# An antibody Fv against a bacteriophage T5 Orf172 DNA-binding domain-containing protein

The starting design is an antibody Fv that sits mainly on one helix of its target, a bacterial bacteriophage T5 Orf172 DNA-binding domain-containing protein. All structures and binding outcomes here are computed, and none has been checked by experiment.

Target: MESGIYIVTLNNEASTSVNAHDPRIADRCIRVNRANCKIGKAKDLEARKKNYFTTFGEANVNFRILARLANIEVAETAIKAKLIHFRIRGTTGRPNEWLENIQAEEVIGVVLQTLKDLERMGRITIQSWGINTTNF

Starting Fv: VH: EVQLQESGPGLAKPSQTLSLTCSVTGSSVTLNEINWIRKFPGNKLEYMGYIFGLFVKEYNPSLKSQISITRDTSKNHYYLQLNSVTTEDTATYYCARSDFFDDYFAVWGTGTTVTVSS VL: DIVLTQSPASLPVSLGQRATISCRASKSVQSKGKNYIHWYQQKPGQPPKPLIYLASNLFSGVPARFSGSGSGTDFTLNIHPVEEEDAATYYCQHSLQVPMTFGGGTKLEIK

Predicted starting complex, target first:
Amino acid sequence: MESGIYIVTLNNEASTSVNAHDPRIADRCIRVNRANCKIGKAKDLEARKKNYFTTFGEANVNFRILARLANIEVAETAIKAKLIHFRIRGTTGRPNEWLENIQAEEVIGVVLQTLKDLERMGRITIQSWGINTTNF
Amino acid sequence: EVQLQESGPGLAKPSQTLSLTCSVTGSSVTLNEINWIRKFPGNKLEYMGYIFGLFVKEYNPSLKSQISITRDTSKNHYYLQLNSVTTEDTATYYCARSDFFDDYFAVWGTGTTVTVSS
Amino acid sequence: DIVLTQSPASLPVSLGQRATISCRASKSVQSKGKNYIHWYQQKPGQPPKPLIYLASNLFSGVPARFSGSGSGTDFTLNIHPVEEEDAATYYCQHSLQVPMTFGGGTKLEIK
Repeated sequence: MESGIYIVTLNNEASTSVNAHDPRIADRCIRVNRANCKIGKAKDLEARKKNYFTTFGEANVNFRILARLANIEVAETAIKAKLIHFRIRGTTGRPNEWLENIQAEEVIGVVLQTLKDLERMGRITIQSWGINTTNF
Repeated sequence: EVQLQESGPGLAKPSQTLSLTCSVTGSSVTLNEINWIRKFPGNKLEYMGYIFGLFVKEYNPSLKSQISITRDTSKNHYYLQLNSVTTEDTATYYCARSDFFDDYFAVWGTGTTVTVSS
Repeated sequence: DIVLTQSPASLPVSLGQRATISCRASKSVQSKGKNYIHWYQQKPGQPPKPLIYLASNLFSGVPARFSGSGSGTDFTLNIHPVEEEDAATYYCQHSLQVPMTFGGGTKLEIK
């Protein structure tokens, strides 16, 4: 069981409800496609990945671990604050965790920098990084 | 292999805006942390700031009111703009790609010299 | 700002001898067991070339006669034995926090 921060991107062109697996609410939820991405935290990254497979279909989901760490609440709070202006707003006007109007690679950049800063301040400890940004 | 090359005007007058370009070749990486460093006559080096992606930037506080670092959408060109220059901005300007995690400068451009003179 | 003080400013040395260059930081550059000090070599007309990262790790292609040591605030670059191609200016740099800063440089000259 590994905890960490991840990004999800999608391959589908046609928009899909973020609750497509629950027909009672699916048509009232925001819809997402390949133009969108989501940053999340999980105490069990593998179990969380499977939830996205259920909602969107495995072929449509790209689940990428960005960093493994225990203090995921501190990390996600800081990341959400940096990305607030890109969060999709549904009919209620409340910000959703899914993002729009920003490329996934730019979101990754924001996340990686935020985590690096938090670690250097001693607020979190990175157990491992999920990607390598400097060797390609 | 990754290569960086700076270009600029060579000469500028006091109060002008200095505009420099860093061209990046040989990289398939979509996320580059590109830094600007300058070397003064007397061989002192000054870190100026960086850009990582389109939105993540941080500048040396001593330059914050004058400096802008940007990137084009092709990710091949990175730009430095320095407003209201003085003769004290005469330097050789370098761009460098850093290791993201430890911030050492692994690849440097060849540098472009700018003289600010009346 | 963290000030890096290099000494000596100029270092004449004979071929085959040891050159020792000091970098002292005004504040510790160590965090979570890593020392965020890096060393560069710069020859006239060339950009700086990385030598050492995180105080003691050699960059690929750097000869084993270069080594780095130290922790916290006091760091050393050693060159032994010194060869003709080592004539250059050497800089330390920290990356602990913004702004990153460089030492003032040490010019190594072959006698």

With each chain numbered sequentially, heavy-chain CDR-H2 covers target Glu106 to Gln113, and CDR-H1 touches Glu105 and Phe136. Heavy-chain Glu33 and Asp103 form salt bridges with target Lys116, while Asp103 and the light chain gather around target Arg120. Each variant is compared with the reference, the best design so far.

## Heavy-chain Leu54Gln + Phe100Ser

This pair is predicted to be strongly deleterious. In the reference, Leu54 lies against target Glu106 and Phe100 covers Leu112, Gln113 and Lys116; the variant cannot be placed reliably. Losing the ring is a plausible cause, but the two mutations cannot be separated.

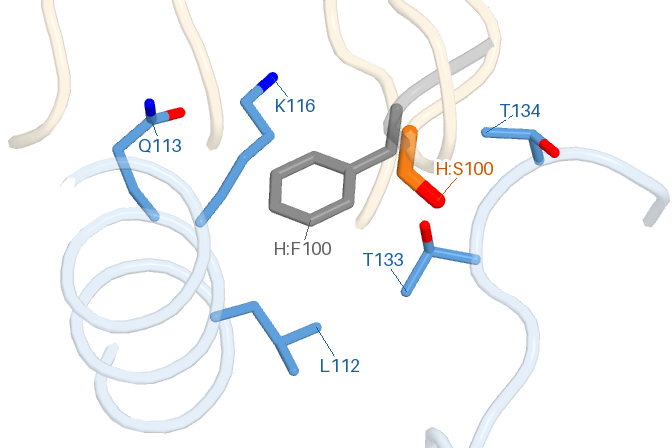
Heavy-chain Phe100Ser, overlaid on the earlier pose near target Leu112, Gln113 and Lys116, with the old side chain gray, the new orange and the target blue. Dashes in these pictures mark polar contacts in a single prediction; the text goes by what most predictions agree on, which may be fewer bonds.

## Heavy-chain Ser28Asp + Leu54Ile + Asp103Tyr

The combination is predicted to be neutral, so the reference stays. Ile54 keeps leucine's contacts. Tyr103 trades salt bridges with target Lys116 and Arg120 for packing against both and a hydrogen bond to Lys116, while Asp28 brings a like charge near target Glu105. Gains and losses may cancel.

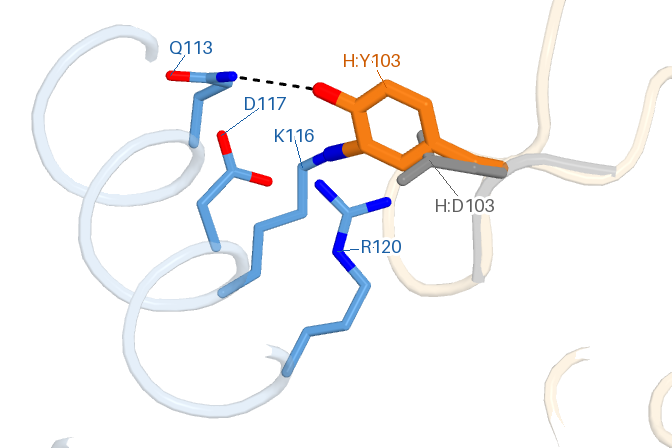
Heavy-chain Asp103Tyr near target Lys116 and Arg120, with the old binder overlaid on the new pose.

## Heavy-chain Leu54Thr

This variant is predicted to bind more tightly and becomes the reference. Thr54 retains the backbone hydrogen bond to target Glu106 and adds one through its side chain. A short hydroxyl-bearing residue probably suits that carboxylate better than hydrocarbon does.

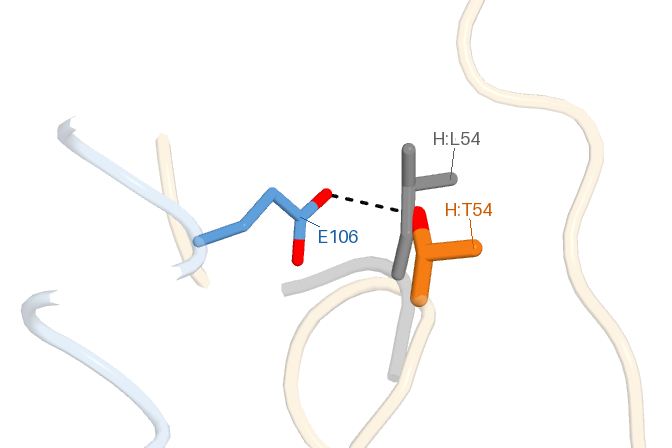
Heavy-chain Leu54Thr beside target Glu106.

## Heavy-chain Leu31Val

The variant falls far behind in the prediction and is dropped. Leu31 rests against target Phe136 in the reference, whereas valine yields no dependable binding pose. The shorter side chain may leave this hydrophobic contact underfilled.

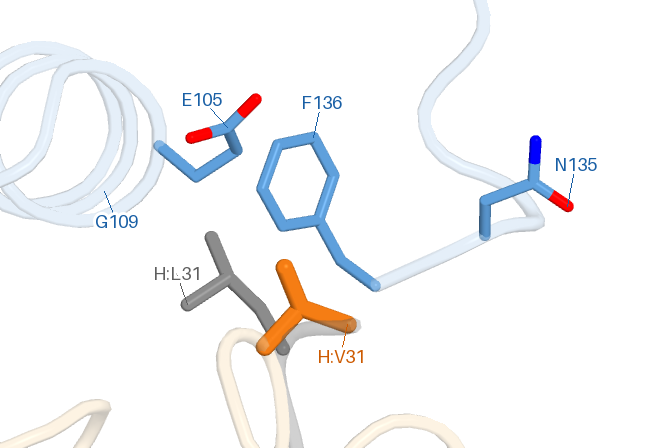
Heavy-chain Leu31Val near target Glu105, Gly109 and Phe136.

## Heavy-chain Thr30Tyr

Tyrosine is predicted to be beneficial and is carried forward. Thr30 hydrogen-bonds to the backbone of target Phe136. Tyr30 holds Phe136 backbone to backbone, lies across Glu105 and Glu106, and hydrogen-bonds to Glu106. Its extra reach seems to supply both packing and a donor for this acidic patch.

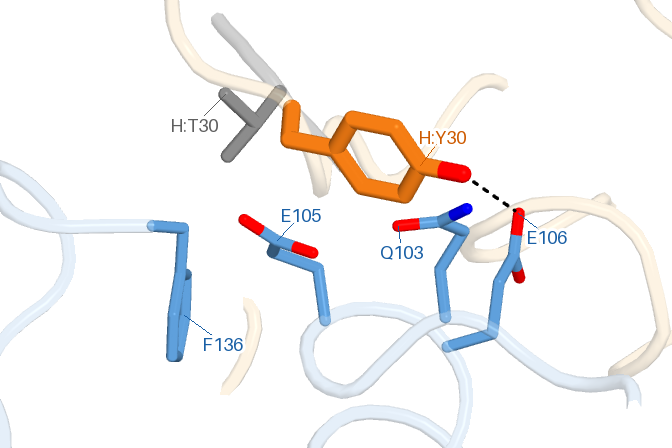
Heavy-chain Thr30Tyr with target Glu105, Glu106 and Phe136.

## Heavy-chain Tyr30Thr + light-chain Lys32Gly + Tyr36Trp

Together these are predicted to weaken binding, and none is kept. Heavy-chain Thr30 retains just a hydrogen bond to target Glu105. Light-chain Gly32 loses lysine's hydrogen bonds to target Ile124 and Thr125, while Trp36 meets Arg120 as tyrosine did. Undoing Tyr30 probably contributes, though the light chain may share the cost.

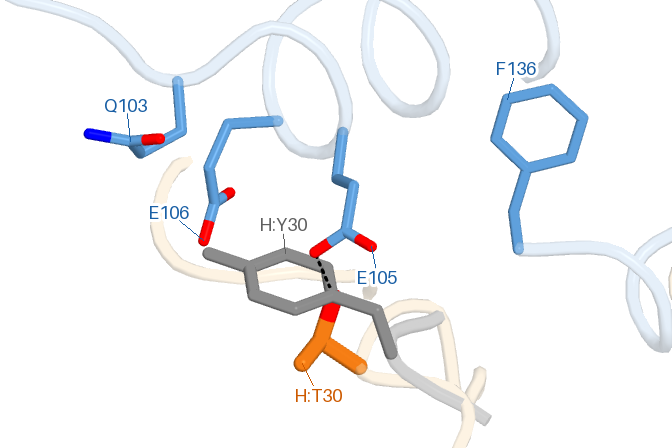
Heavy-chain Tyr30Thr near target Glu105, Glu106 and Phe136.

## Heavy-chain Phe52Asn + Phe100Asp + Asp103Asn

Predicted binding is much weaker, and the reference stands. The mutations remove one ring from target Gly109, another from the patch around Leu112 and Phe136, and the charge paired with Lys116 and Arg120. No credible pose emerges, and no single mutation can be blamed.

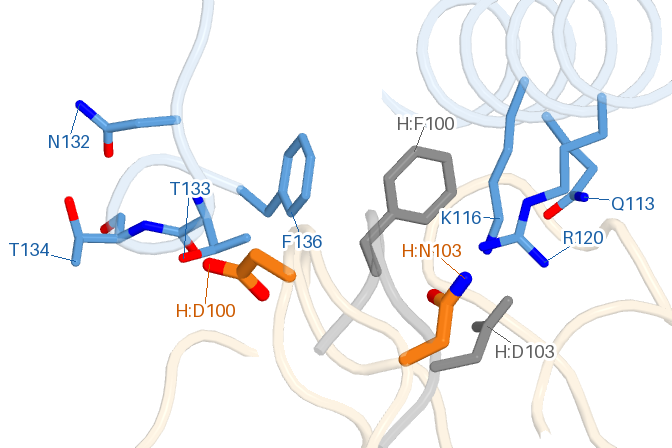
Heavy-chain Phe100Asp + Asp103Asn, overlaid on the earlier pose near target Lys116, Arg120 and Phe136.

## Heavy-chain Phe55Leu + Phe101Lys + light-chain Lys32Gln

This variant comes out ahead in the prediction, and all three mutations enter the reference. Heavy-chain Leu55 preserves contact with target Ile102 and Glu106, and Lys101 keeps Trp129 and its backbone bond to Arg120 but loses Thr133. Light-chain Gln32 maintains the bonds to target Ile124 and Thr125, adds one to the Glu119 backbone and touches Gly122. That richer network may help, but its share is not isolated.

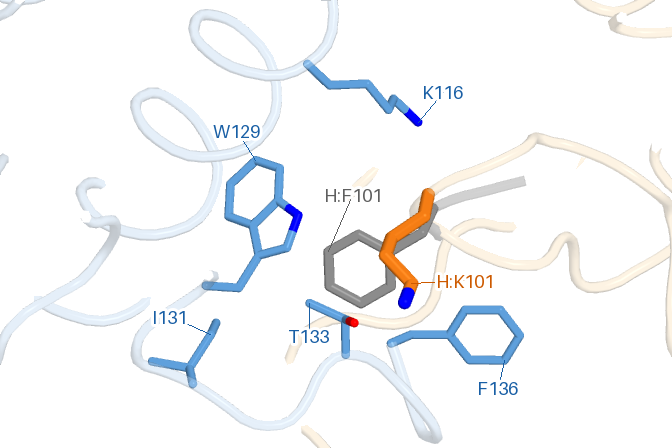
Heavy-chain Phe101Lys near target Lys116, Trp129 and Thr133.

## Heavy-chain Asn32Ile + Glu33His

The prediction favors this pair, which is also kept. Ile32 settles against target Phe136, which asparagine only grazed. His33 exchanges the Lys116 salt bridge for a hydrogen bond to target Gln113, and heavy-chain Tyr50 gains one there too. Either the hydrophobic contact or the new bonds could explain the gain.

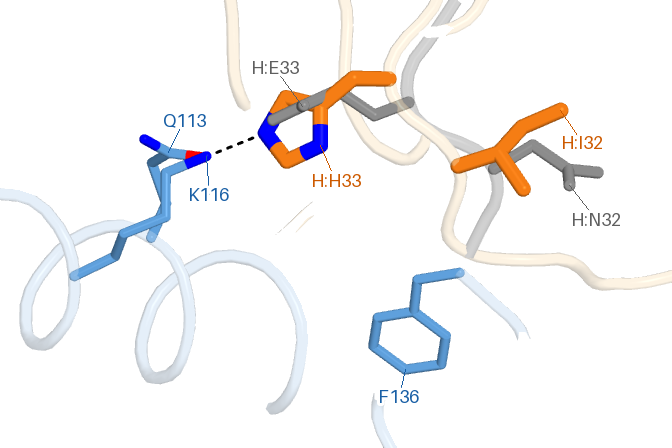
Heavy-chain Asn32Ile + Glu33His with target Gln113, Lys116 and Phe136.

## Heavy-chain Leu55Ile

Predicted binding is essentially unchanged, and leucine stays. The contacts shift from target Ile102 and Glu106 to Phe86 and Val110, suggesting room for more than one hydrophobic shape.

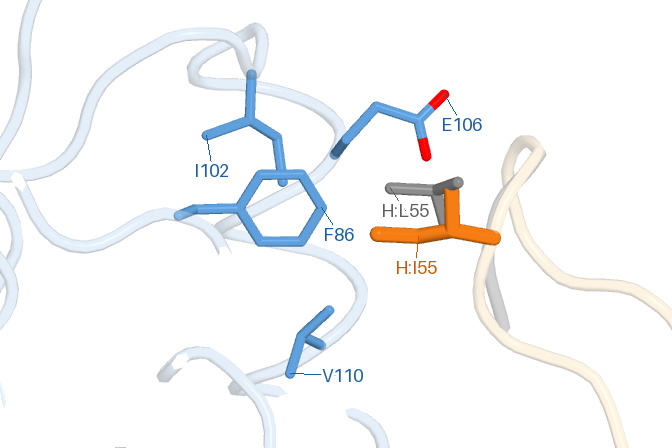
Heavy-chain Leu55Ile among target Phe86, Ile102, Glu106 and Val110.

## Heavy-chain Tyr50Leu

Leucine is predicted to be highly deleterious and is not retained. Tyr50 both touches and hydrogen-bonds to target Gln113, whereas Leu50, shorter and without a hydroxyl, makes no consistent contact. Heavy-chain Tyr30 also loses target Glu106, so the disturbance appears to spread.

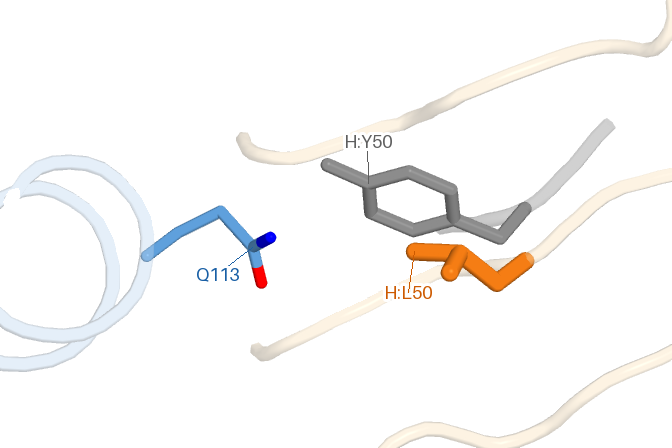
Heavy-chain Tyr50Leu beside target Gln113.

## Heavy-chain Leu31Phe + light-chain Gln32Asn

This variant is predicted to bind more weakly, leaving the reference in place. Heavy-chain Phe31 reaches further across the target, including Leu112 and Ile131, but gives up Phe136. The shorter light-chain Asn32 keeps its bonds to the target backbone yet loses Gly122 and Thr125. Either loss could outweigh the added packing.

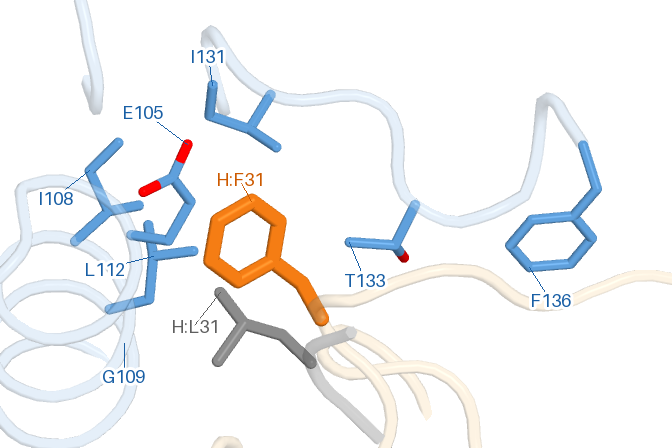
Heavy-chain Leu31Phe with target Ile108, Leu112, Ile131 and Phe136.

## Heavy-chain Thr54Leu

Restoring leucine comes out behind in the prediction, so threonine remains. The side-chain hydrogen bond to target Glu106 disappears, as do heavy-chain Tyr30's contacts with that residue. This supports the inference that the hydroxyl matters.

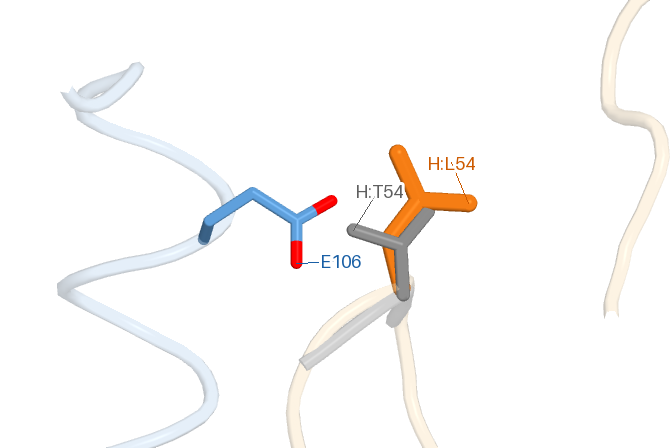
Heavy-chain Thr54Leu beside target Glu106.

## Heavy-chain Tyr50Leu + Phe100Trp

The pair is predicted to be deleterious and is set aside. Leu50 again loses target Gln113. Trp100 keeps Leu112, Lys116 and Trp129 but not Thr133 or Phe136. The penalty is smaller than for Tyr50Leu alone, so tryptophan may partly compensate, perhaps through a new hydrogen bond from heavy-chain Glu58 to target Gln113.

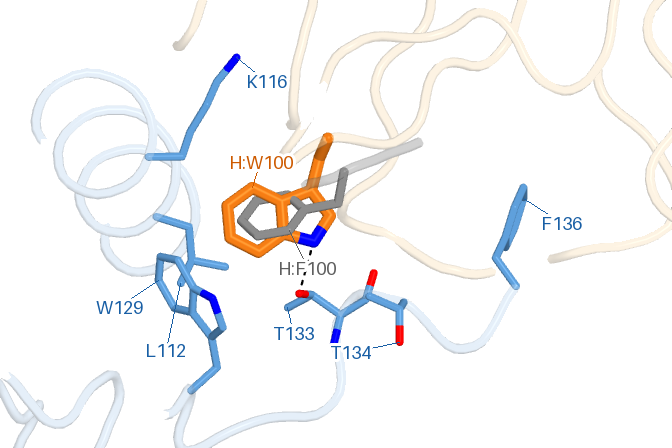
Heavy-chain Phe100Trp with target Leu112, Lys116, Trp129 and Phe136.

## The overall best design

The best design carries heavy-chain Thr30Tyr + Asn32Ile + Glu33His + Leu54Thr + Phe55Leu + Phe101Lys and light-chain Lys32Gln. It is predicted to bind far more tightly than the start, with a confidently modelled interface.

Final Fv: VH: EVQLQESGPGLAKPSQTLSLTCSVTGSSVYLIHINWIRKFPGNKLEYMGYIFGTLVKEYNPSLKSQISITRDTSKNHYYLQLNSVTTEDTATYYCARSDFKDDYFAVWGTGTTVTVSS VL: DIVLTQSPASLPVSLGQRATISCRASKSVQSQGKNYIHWYQQKPGQPPKPLIYLASNLFSGVPARFSGSGSGTDFTLNIHPVEEEDAATYYCQHSLQVPMTFGGGTKLEIK

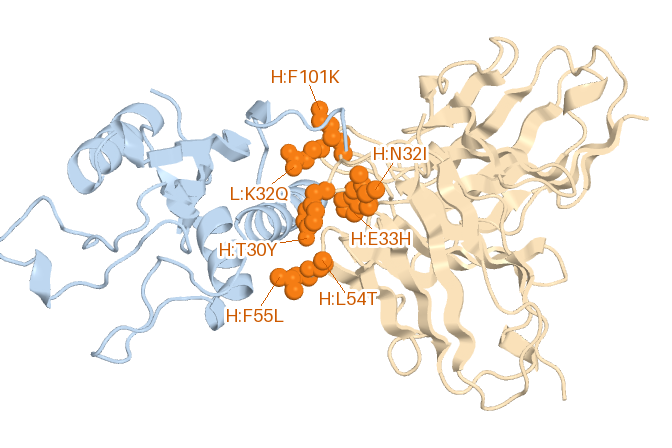
The whole final complex, with the target pale blue, the binder pale orange and side chains that differ from the start as orange spheres.

## What this target wants

The predictions favor hydroxyl donors along the helix: heavy-chain Tyr30 and Thr54 for target Glu106, and Tyr50 for Gln113. Around target Phe136 they favor hydrophobic cover from heavy-chain Leu31 and an aromatic residue at 100. Heavy-chain Ile32 with His33, and light-chain Gln32 reaching target Thr125, belong to favorable combinations, though their individual worth is unknown.

Heavy-chain position 55 accepts leucine or isoleucine. Asp103 complements target Lys116 and Arg120, although tyrosine is tolerated there in one combination.

The predictions argue against shortening heavy-chain Leu31 or replacing Tyr50 or Thr54 with leucine. Small polar residues at heavy-chain 100 also look risky, though they appear only alongside other mutations.